# Side-chain swaps in a minibinder against the ribonuclease P protein

The target was the protein component of ribonuclease P from a Bacillota bacterium, with the sequence: MKREQRLTRREDFRRVYRNGSIKFGRYLVVHLLPVTDGSTKVGISVSKKVGNAVVRNRVKRRLREIVRLNWEQLPERHYVVFGAKAKSRYASHQQLQADFHQLLKV

The starting design was a helical minibinder of 86 residues: QKKKIKFFIKKLKKIAKKLKKLKKKKKKGKSKKKIEDALSFIQMILAQLEEILEDVEKGEDEETVEDKFEYARDLIKDYIEEILEQ

Predicted starting complex, target first:
Amino acid sequence: MKREQRLTRREDFRRVYRNGSIKFGRYLVVHLLPVTDGSTKVGISVSKKVGNAVVRNRVKRRLREIVRLNWEQLPERHYVVFGAKAKSRYASHQQLQADFHQLLKV
Amino acid sequence: QKKKIKFFIKKLKKIAKKLKKLKKKKKKGKSKKKIEDALSFIQMILAQLEEILEDVEKGEDEETVEDKFEYARDLIKDYIEEILEQ
């Protein structure tokens, strides 16, 4: 993901959690907040249940790659937060990608 | 399962009420900011739990409801653990 595509500010994560809609997948959860004054940005949150820092960073890295390769599937003008659930530690790339597509289908 | 969700909501509302009182005692500084962050996070979890209760009333299946409830519990647990490690 490009630096400007990343949701990084704590206030923005709080806005998304408080005001956004939520969809549940097998491995991932997605939070979606429409925004009128910006471009789409993506944040990634990995649960501590996933594992230690090494494991969590691996899951985060996999999710960033899926988002980068499938950017066109994200809704326009949204703040998007992906939450990785404990099961995501054991998911294959294909399983995470399938979950990603299911969560974002119209 | 509806009873468990309602009980958890009641517990979080009590915590939020205590934090609001503690916030009033603090004028400014890092402690007030941490209380505000905690309140904001708890309010987000409460909103998720209320949506789950609506899902139950709409006839959502028990496994889906439990998955959503577990996610909400995991989020608040991870948040509390982060605060305590600081």
């Amino acid at each position: 993901m490009k630096r400007e595509q990343r949701l990084t500010r704590r206030e923005d994560f709080r806005r998304v959690y408080r005001n956004g809609s939520i969809k549940f997948g097998r491995y991932l959860v997605v939070h979606l907040l429409p925004v009128t004054d910006g471009s789409t940005k993506v944040g990634i949150s990995v649960s501590k249940k996933v594992g230690n820092a090494v494991v969590r960073n691996r899951v985060k890295r996999r999710l960033r790659e899926i988002v980068r390769l499938n950017w066109e599937q994200l809704p326009e003008r949204h703040y998007v937060v992906f939450g990785a659930k404990a099961k995501s530690r054991y998911a294959s790339h294909q399983q995470l990608q399938a979950d990603f597509h299911q969560l974002l289908k119209v | 399962q509806k009873k468990k969700i309602k009980f958890f909501i009641k517990k979080l509302k009590k915590i939020a009420k205590k934090l609001k009182k503690l916030k009033k005692k603090k004028k400014k500084g890092k402690s007030k900011k941490k209380i505000e962050d905690a309140l904001s996070f708890i309010q987000m979890i409460l909103a998720q739990l209320e949506e789950i209760l609506e899902d139950v009333e709409k006839g959502e299946d028990e496994e889906t409801v439990e998955d959503k409830f577990e996610y909400a519990r995991d989020l608040i647990k991870d948040y509390i653990e982060e605060i305590l490690e600081q």

The site on the target combined an uncharged patch with many basic side chains. Strand residues I22, F24, V29 and H31 formed the patch, a helix presented R14, Y17 and R18, and K48, K49 and K85 added further positive charge. The starting binder met the target helix with its helix 2, and the strands and lysines with its helix 3.

All structures and effects on binding were computed rather than measured, each verdict reflecting how a predicted interface was rated. Every mutant was made from, and compared with, the best design so far, termed the incumbent.

## Helix 3 against the strands and lysines

The first mutant, I15K + S40A + D74N, left computed binding about where it was. Binder position 15, in helix 1, had no lasting contact with the target as either residue, and position 40, in helix 2, only grazed it. In helix 3, N74 still lay against target K49 but lacked the charge for the salt bridge that D74 had made. The binder's E70 also lost its bridge to K49, and its K77 came close to that like charge. Ion pairing with K49 therefore seemed to matter little, and the starting design remained the incumbent.

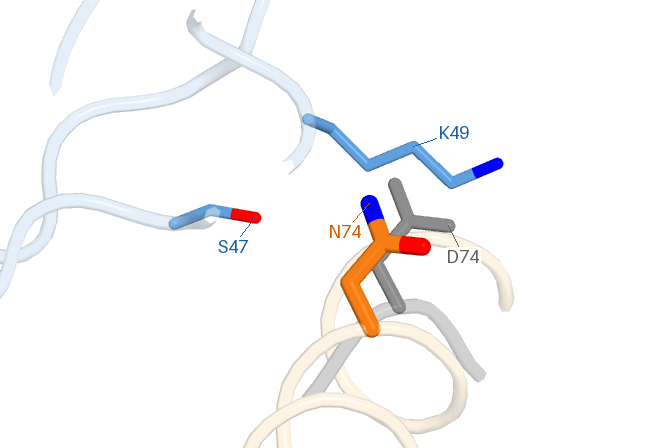
The D74N swap near target S47 and K49, with the old side chain in gray, the new one in orange and target residues in blue. Dashes in these pictures mark polar contacts in a single prediction; the text counts only contacts that most of the models share.

K68L was strongly disfavored by the calculation. The binder's K68, in helix 3, had rested against target F24, and with leucine there the binder could not be placed with confidence. Lysine can lay its methylene groups on an aromatic ring while keeping its charged tip in water, an arrangement that a shorter, branched hydrocarbon may have been unable to replace.

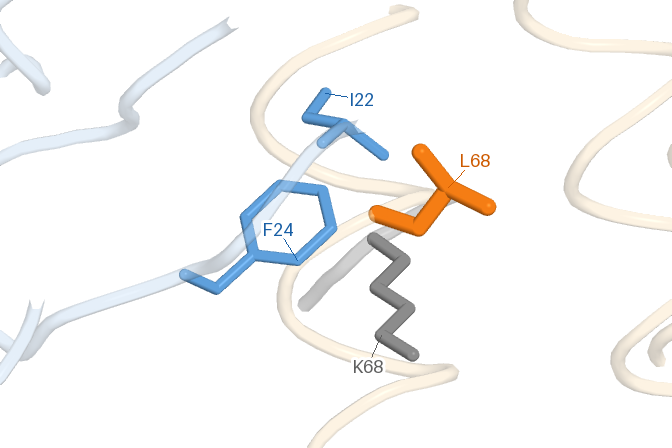
The K68L swap beside target I22 and F24.

With Y71D + D74V + D78Q, computed binding went down sharply. These helix 3 residues had covered much of the site: Y71 lay against target I22, F24, V29 and H31 and hydrogen-bonded to H31, D74 paired with K49, and D78 hydrogen-bonded to S47 and the backbone of K48. No reliable complex emerged for the mutant. Placing a carboxylate on a largely nonpolar patch was a plausible cause, although the swaps were not separated.

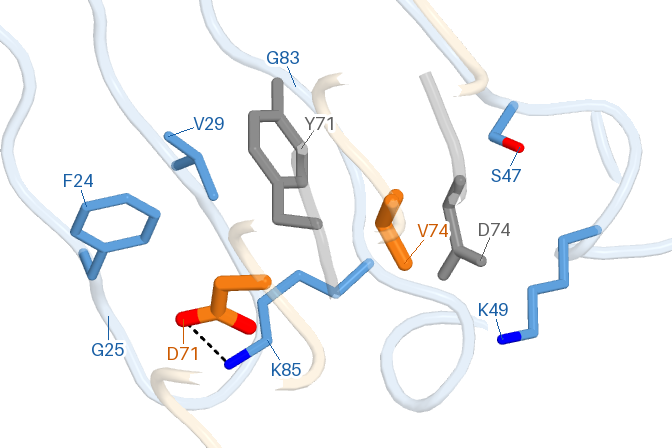
Y71D and D74V, shown with target F24, G25, V29, S47, K49, G83 and K85.

The mutant K33D + Y71L + D78E underperformed in silico by a wide margin, and its position on the target was uncertain. Binder K33, in helix 2, had made no persistent contact, which cast more suspicion on the helix 3 swaps. Leucine kept position 71 nonpolar but offered neither a ring nor a hydroxyl, while glutamate at 78 lengthened a side chain that had hydrogen-bonded to target S47 and K48. Either change could have spoiled the fit.

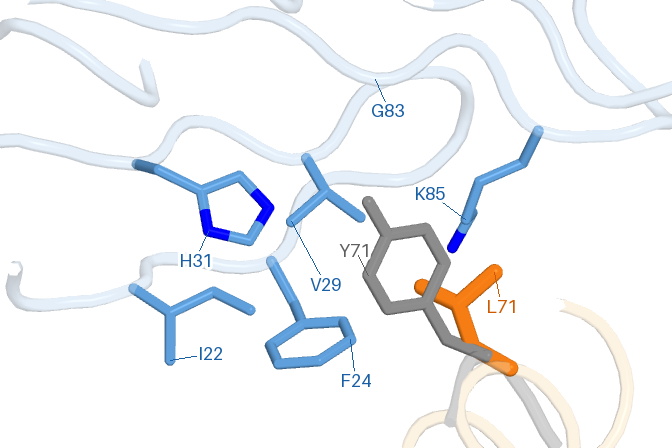
Y71L, with the mutant laid onto the earlier design's pose, among target I22, F24, V29, H31, G83 and K85.

K68M lowered computed binding, though less severely than K68L. The lysine's contact with target F24 again gave way to a complex that could not be modelled confidently. Methionine is unbranched and flexible like lysine, so the result suggested that a similar shape was insufficient and that the charged amine also contributed.

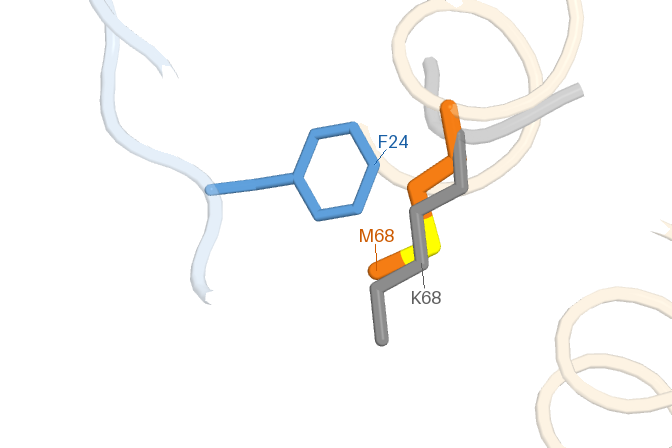
The K68M swap next to target F24.

## Charged margins and aromatic contacts

S40E was neither favored nor disfavored by the calculation. The binder's serine had only brushed target R14 and R18, whereas glutamate formed salt bridges with both. Exposed ion pairs often repay little more than the cost of displacing water and restraining flexible side chains, which may explain why the incumbent held its place.

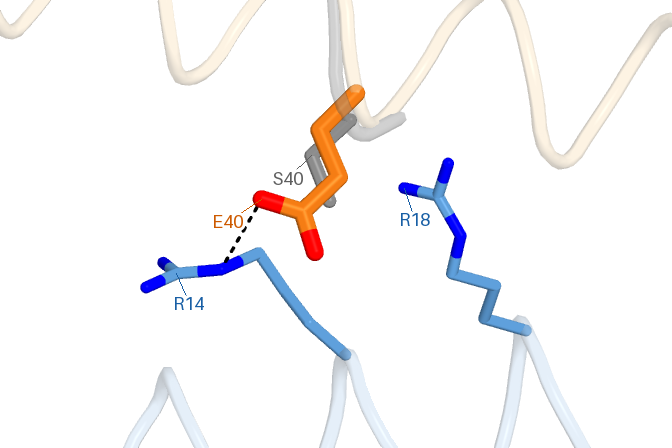
The S40E swap with target R14 and R18.

E70L likewise performed on a par with the incumbent in silico. The helix 3 glutamate had paired with target K49, and leucine found no stable partner. Binder D74 also lost its bridge to K49, while binder R73 and K77 came near that lysine. Tolerance of these changes again implied that the ion pairs around K49 were dispensable in this design.

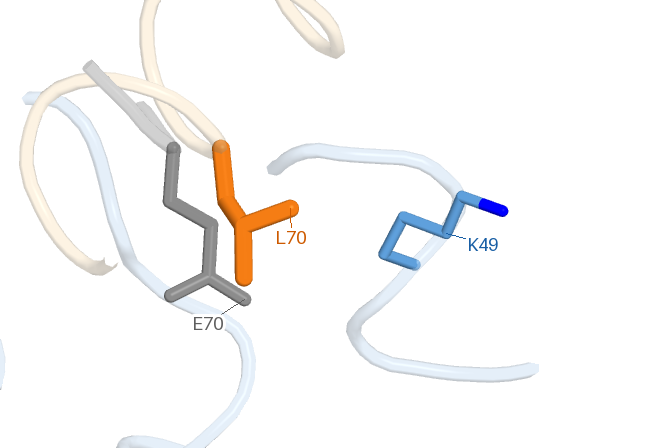
The E70L swap and target K49.

Computed binding fell steeply with K68Y. An aromatic ring might have been expected to stack on target F24, where the lysine had rested, but no dependable binding mode was predicted. Leucine, methionine and tyrosine had all removed a positive charge and all fared worse. Since K68 made no salt bridge to the target, the contacts did not fully explain the preference.

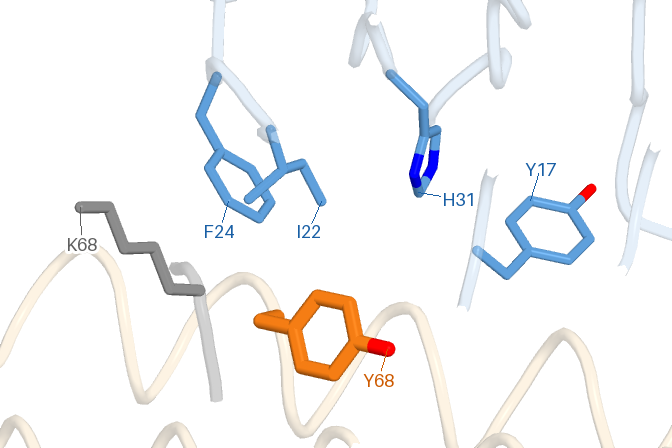
K68Y, shown with target Y17, I22, F24 and H31.

E54A + D74N + E82D made no appreciable difference to computed binding. Binder position 54, in helix 2, stayed out of regular contact, and N74 again touched target K49 without a salt bridge. Near the end of helix 3, D82 formed a salt bridge with target K48, which E82 had scarcely reached. The gain and loss may have cancelled, or both may have been small.

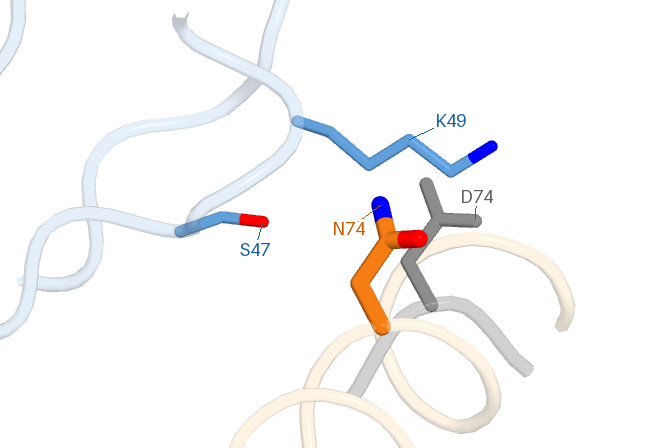
The D74N swap alongside target S47 and K49.

## Helix 2 and the target helix

The calculation rated M44W about level with the incumbent. The binder's methionine had lain against target Y17 and R18, and tryptophan preserved that packing while adding a hydrogen bond to the backbone of Y17. Binder F41 also came to rest on Y17. At target K49, however, the bridge from binder E70 was lost and binder R73 drew close. Position 44 thus accommodated a large ring without evident net benefit.

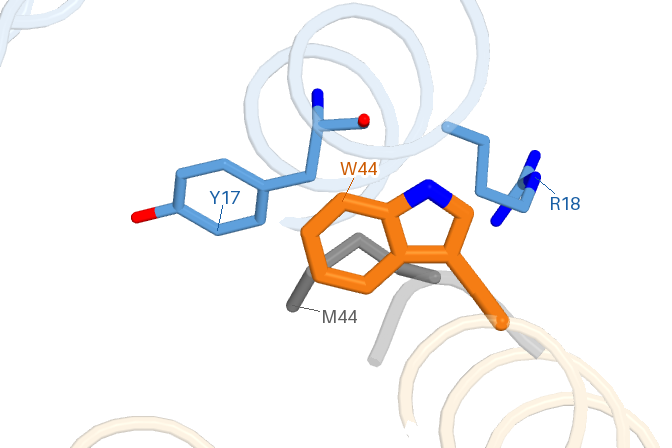
The M44W swap against target Y17 and R18.

M44N + D74N + I83L outperformed the starting design in silico and became the incumbent. Where methionine had offered only packing, N44 hydrogen-bonded to the backbone of target Y17, R18 and G20 while still touching R18. A small amide suits the end of a helix, where backbone groups often lack partners. Binder N74 made only glancing contact with target K49, and position 83, in helix 3, had no sustained contact before or after.

The binder also shifted on the target. Its F41 settled on Y17, and its D37 exchanged a salt bridge with R14 for packing on R18, which binder K33 also approached. Binder Y71 left target I22, and binder E85 lost its bridge to K48. The N44 hydrogen bonds offered the likeliest explanation for the gain, but that swap was never tested alone, and all three were carried forward.

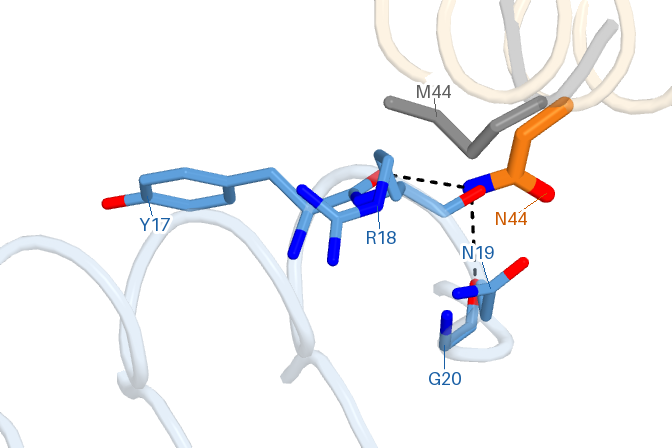
M44N, with the old binder laid onto the new pose, beside target Y17, R18, N19 and G20.

## The binder's C-terminal end and the central packing

E82K was disfavored by the calculation relative to the new incumbent. In the shifted complex, binder E82 lay against target R10 and formed salt bridges with R10 and R14. Lysine kept no regular contact, as would be expected of a positive side chain facing arginines. A close approach between like charges, binder D37 and target E11, disappeared too, but any relief was apparently insufficient.

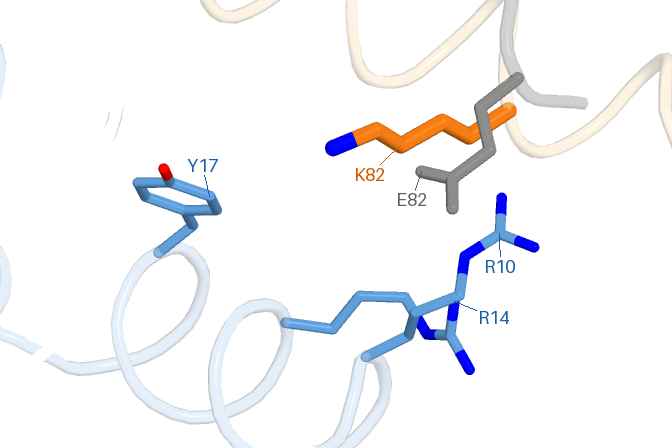
The E82K swap with target R10, R14 and Y17.

S40Q + N44F + L75F brought a large drop in computed binding. In the incumbent, binder S40 had rested on target R18, N44 had bonded to the target backbone, and L75, in helix 3, had touched H31. Every replacement was bulkier, and phenylalanine could not reproduce the amide's hydrogen bonds. Crowding and lost bonding were both plausible, but the predicted arrangement was too uncertain to distinguish them.

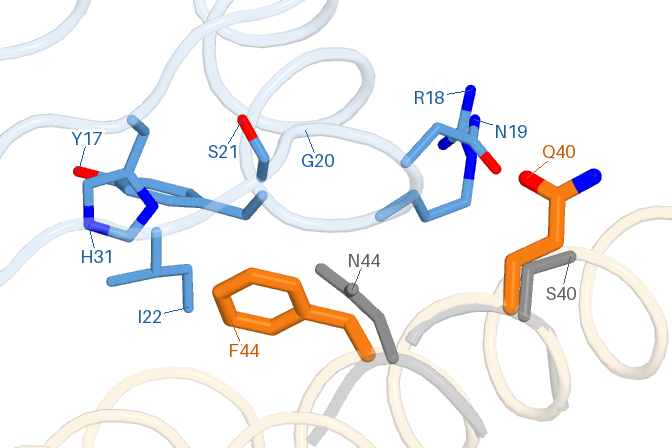
N44F and S40Q, with the mutant laid onto the earlier design's pose, near target Y17, R18, N19, G20, S21, I22 and H31.

Computed binding was essentially unchanged by Q86D. The binder's last residue, in a loop beyond helix 3, went from skimming target R14 to forming a salt bridge with it. As with S40E, an added ion pair did not suffice, and the swap was not retained at this stage.

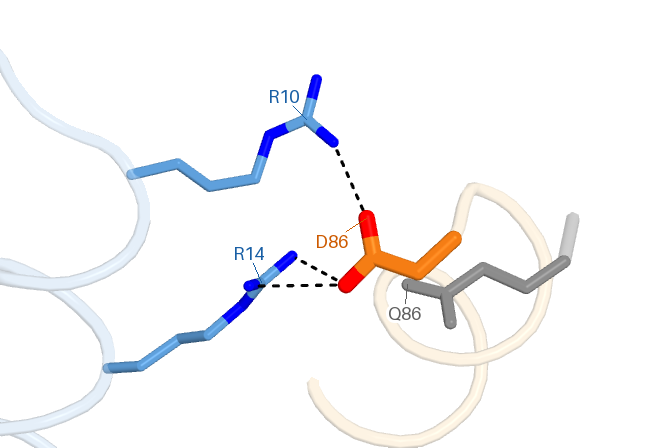
The Q86D swap near target R10 and R14.

E63D + Y71F + L75V underperformed heavily in silico and yielded no trustworthy placement. Each swap trimmed a helix 3 side chain that had touched the target. E63 had paired with target K87, L75 had leaned on H31, and Y71 had covered F24, V29 and H31 while hydrogen-bonding to the histidine. Loss of the tyrosine hydroxyl may have mattered, but so may the shorter reach at 63 and 75.

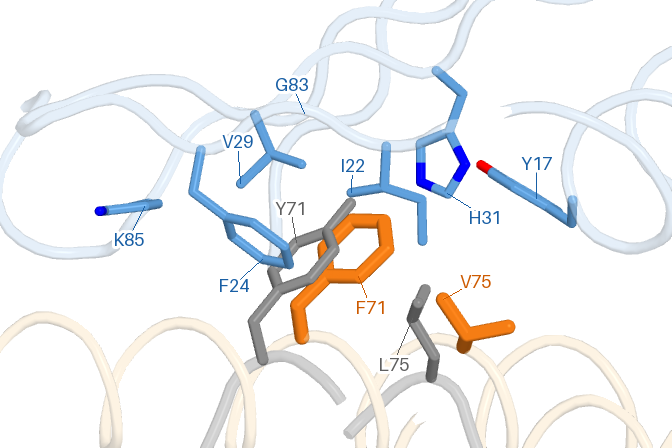
Y71F and L75V among target Y17, I22, F24, V29, H31, G83 and K85.

The calculation strongly disfavored Y71E. With the ring that had covered target F24, V29 and H31 removed, the binder had no well-defined position. This single swap isolated the importance of residue 71, which the earlier combinations had only suggested. Despite the target's many positive charges, its strand patch appeared to suit a tyrosine far better than a carboxylate, which is costly to bury.

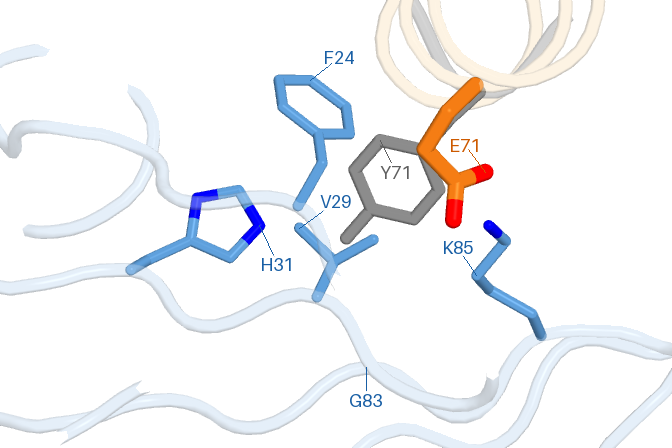
The Y71E swap facing target F24, V29, H31, G83 and K85.

With F41L + Q86D, computed binding went up greatly, and both swaps passed into a new incumbent. In helix 2, L41 kept the packing on target Y17 and R18 that phenylalanine had provided. D86 formed salt bridges with target R10 and R14, where glutamine had only grazed R14. Helix 3 gained contacts as well, with binder L75 settling on Y17 and binder Y79 on R14 and Y17.

Because Q86D alone had been neutral, the gain depended on F41L, acting either by itself or together with D86. The smaller leucine may have made room for helix 3 to close against the target helix.

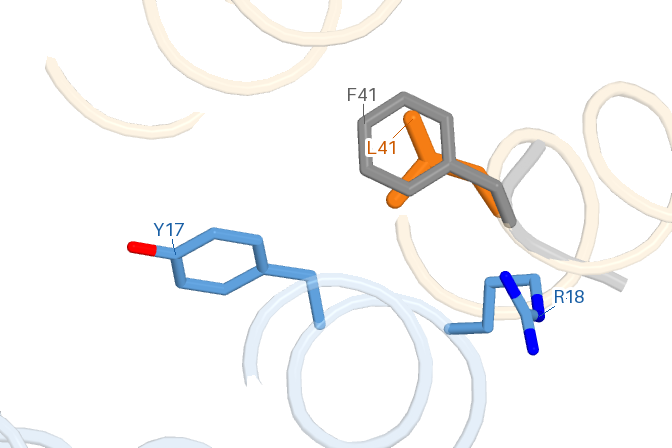
The F41L swap against target Y17 and R18.

E82D was favored by the calculation over that incumbent and was kept. Binder E82 had by then been packing and pairing with target R14 only. Aspartate formed salt bridges with both R10 and R14, and its backbone hydrogen-bonded to them, while binder K33 no longer sat near the like charge of target R18. The shorter acid may have drawn the arginines toward the binder's main chain. The same swap had been part of a neutral mutant when it faced target K48, so its value probably depended on how the binder sat.

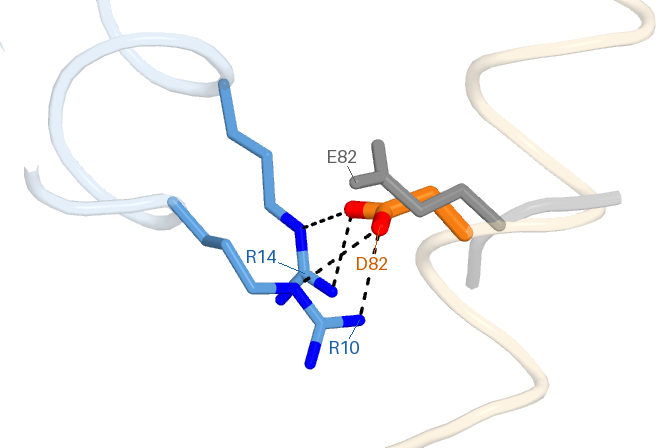
The E82D swap with target R10 and R14.

## The interface as a whole

The best design carried F41L + M44N + D74N + E82D + I83L + Q86D, had a confidently predicted interface and far outperformed the starting design in silico. Its sequence was: QKKKIKFFIKKLKKIAKKLKKLKKKKKKGKSKKKIEDALSLIQNILAQLEEILEDVEKGEDEETVEDKFEYARNLIKDYIEDLLED

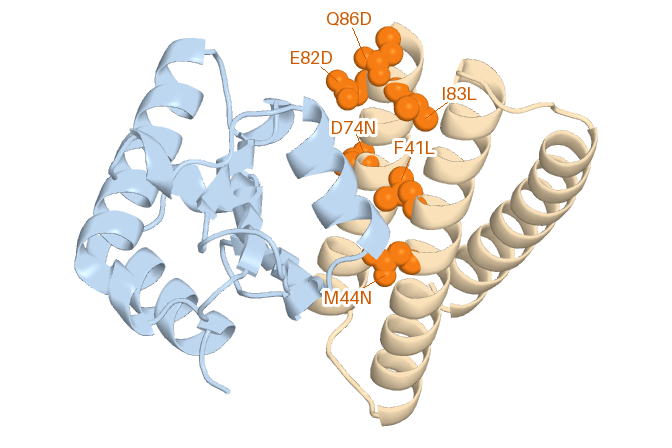
The whole final complex, with the target in pale blue, the binder in pale orange and side chains that differ from the start as orange spheres.

Against the target's strands, the predictions favored tyrosine at binder position 71, covering F24, V29 and H31 and hydrogen-bonding to H31, and lysine at 68, lying on F24. Every mutant that replaced either residue lost computed binding. Against the target helix, the favored design placed a small amide at 44 to bond with the backbone of Y17, R18 and G20, although this swap was assessed only in combination. It also used leucine rather than phenylalanine at 41, with binder L75 and Y79 joining the packing around target Y17.

Negative charge was favored where the binder's C-terminal end met target R10 and R14. Aspartate was preferred to glutamate at 82 in the final arrangement, while aspartate at 86 featured in a gain only alongside L41. Elsewhere, adding salt bridges from position 40 or removing those to target K49 made little computed difference. The predictions argued against a positive charge at 82, an acid at 71 and hydrophobic or aromatic replacements at 68, and against jointly enlarging positions 40, 44 and 75 or jointly trimming 63, 71 and 75.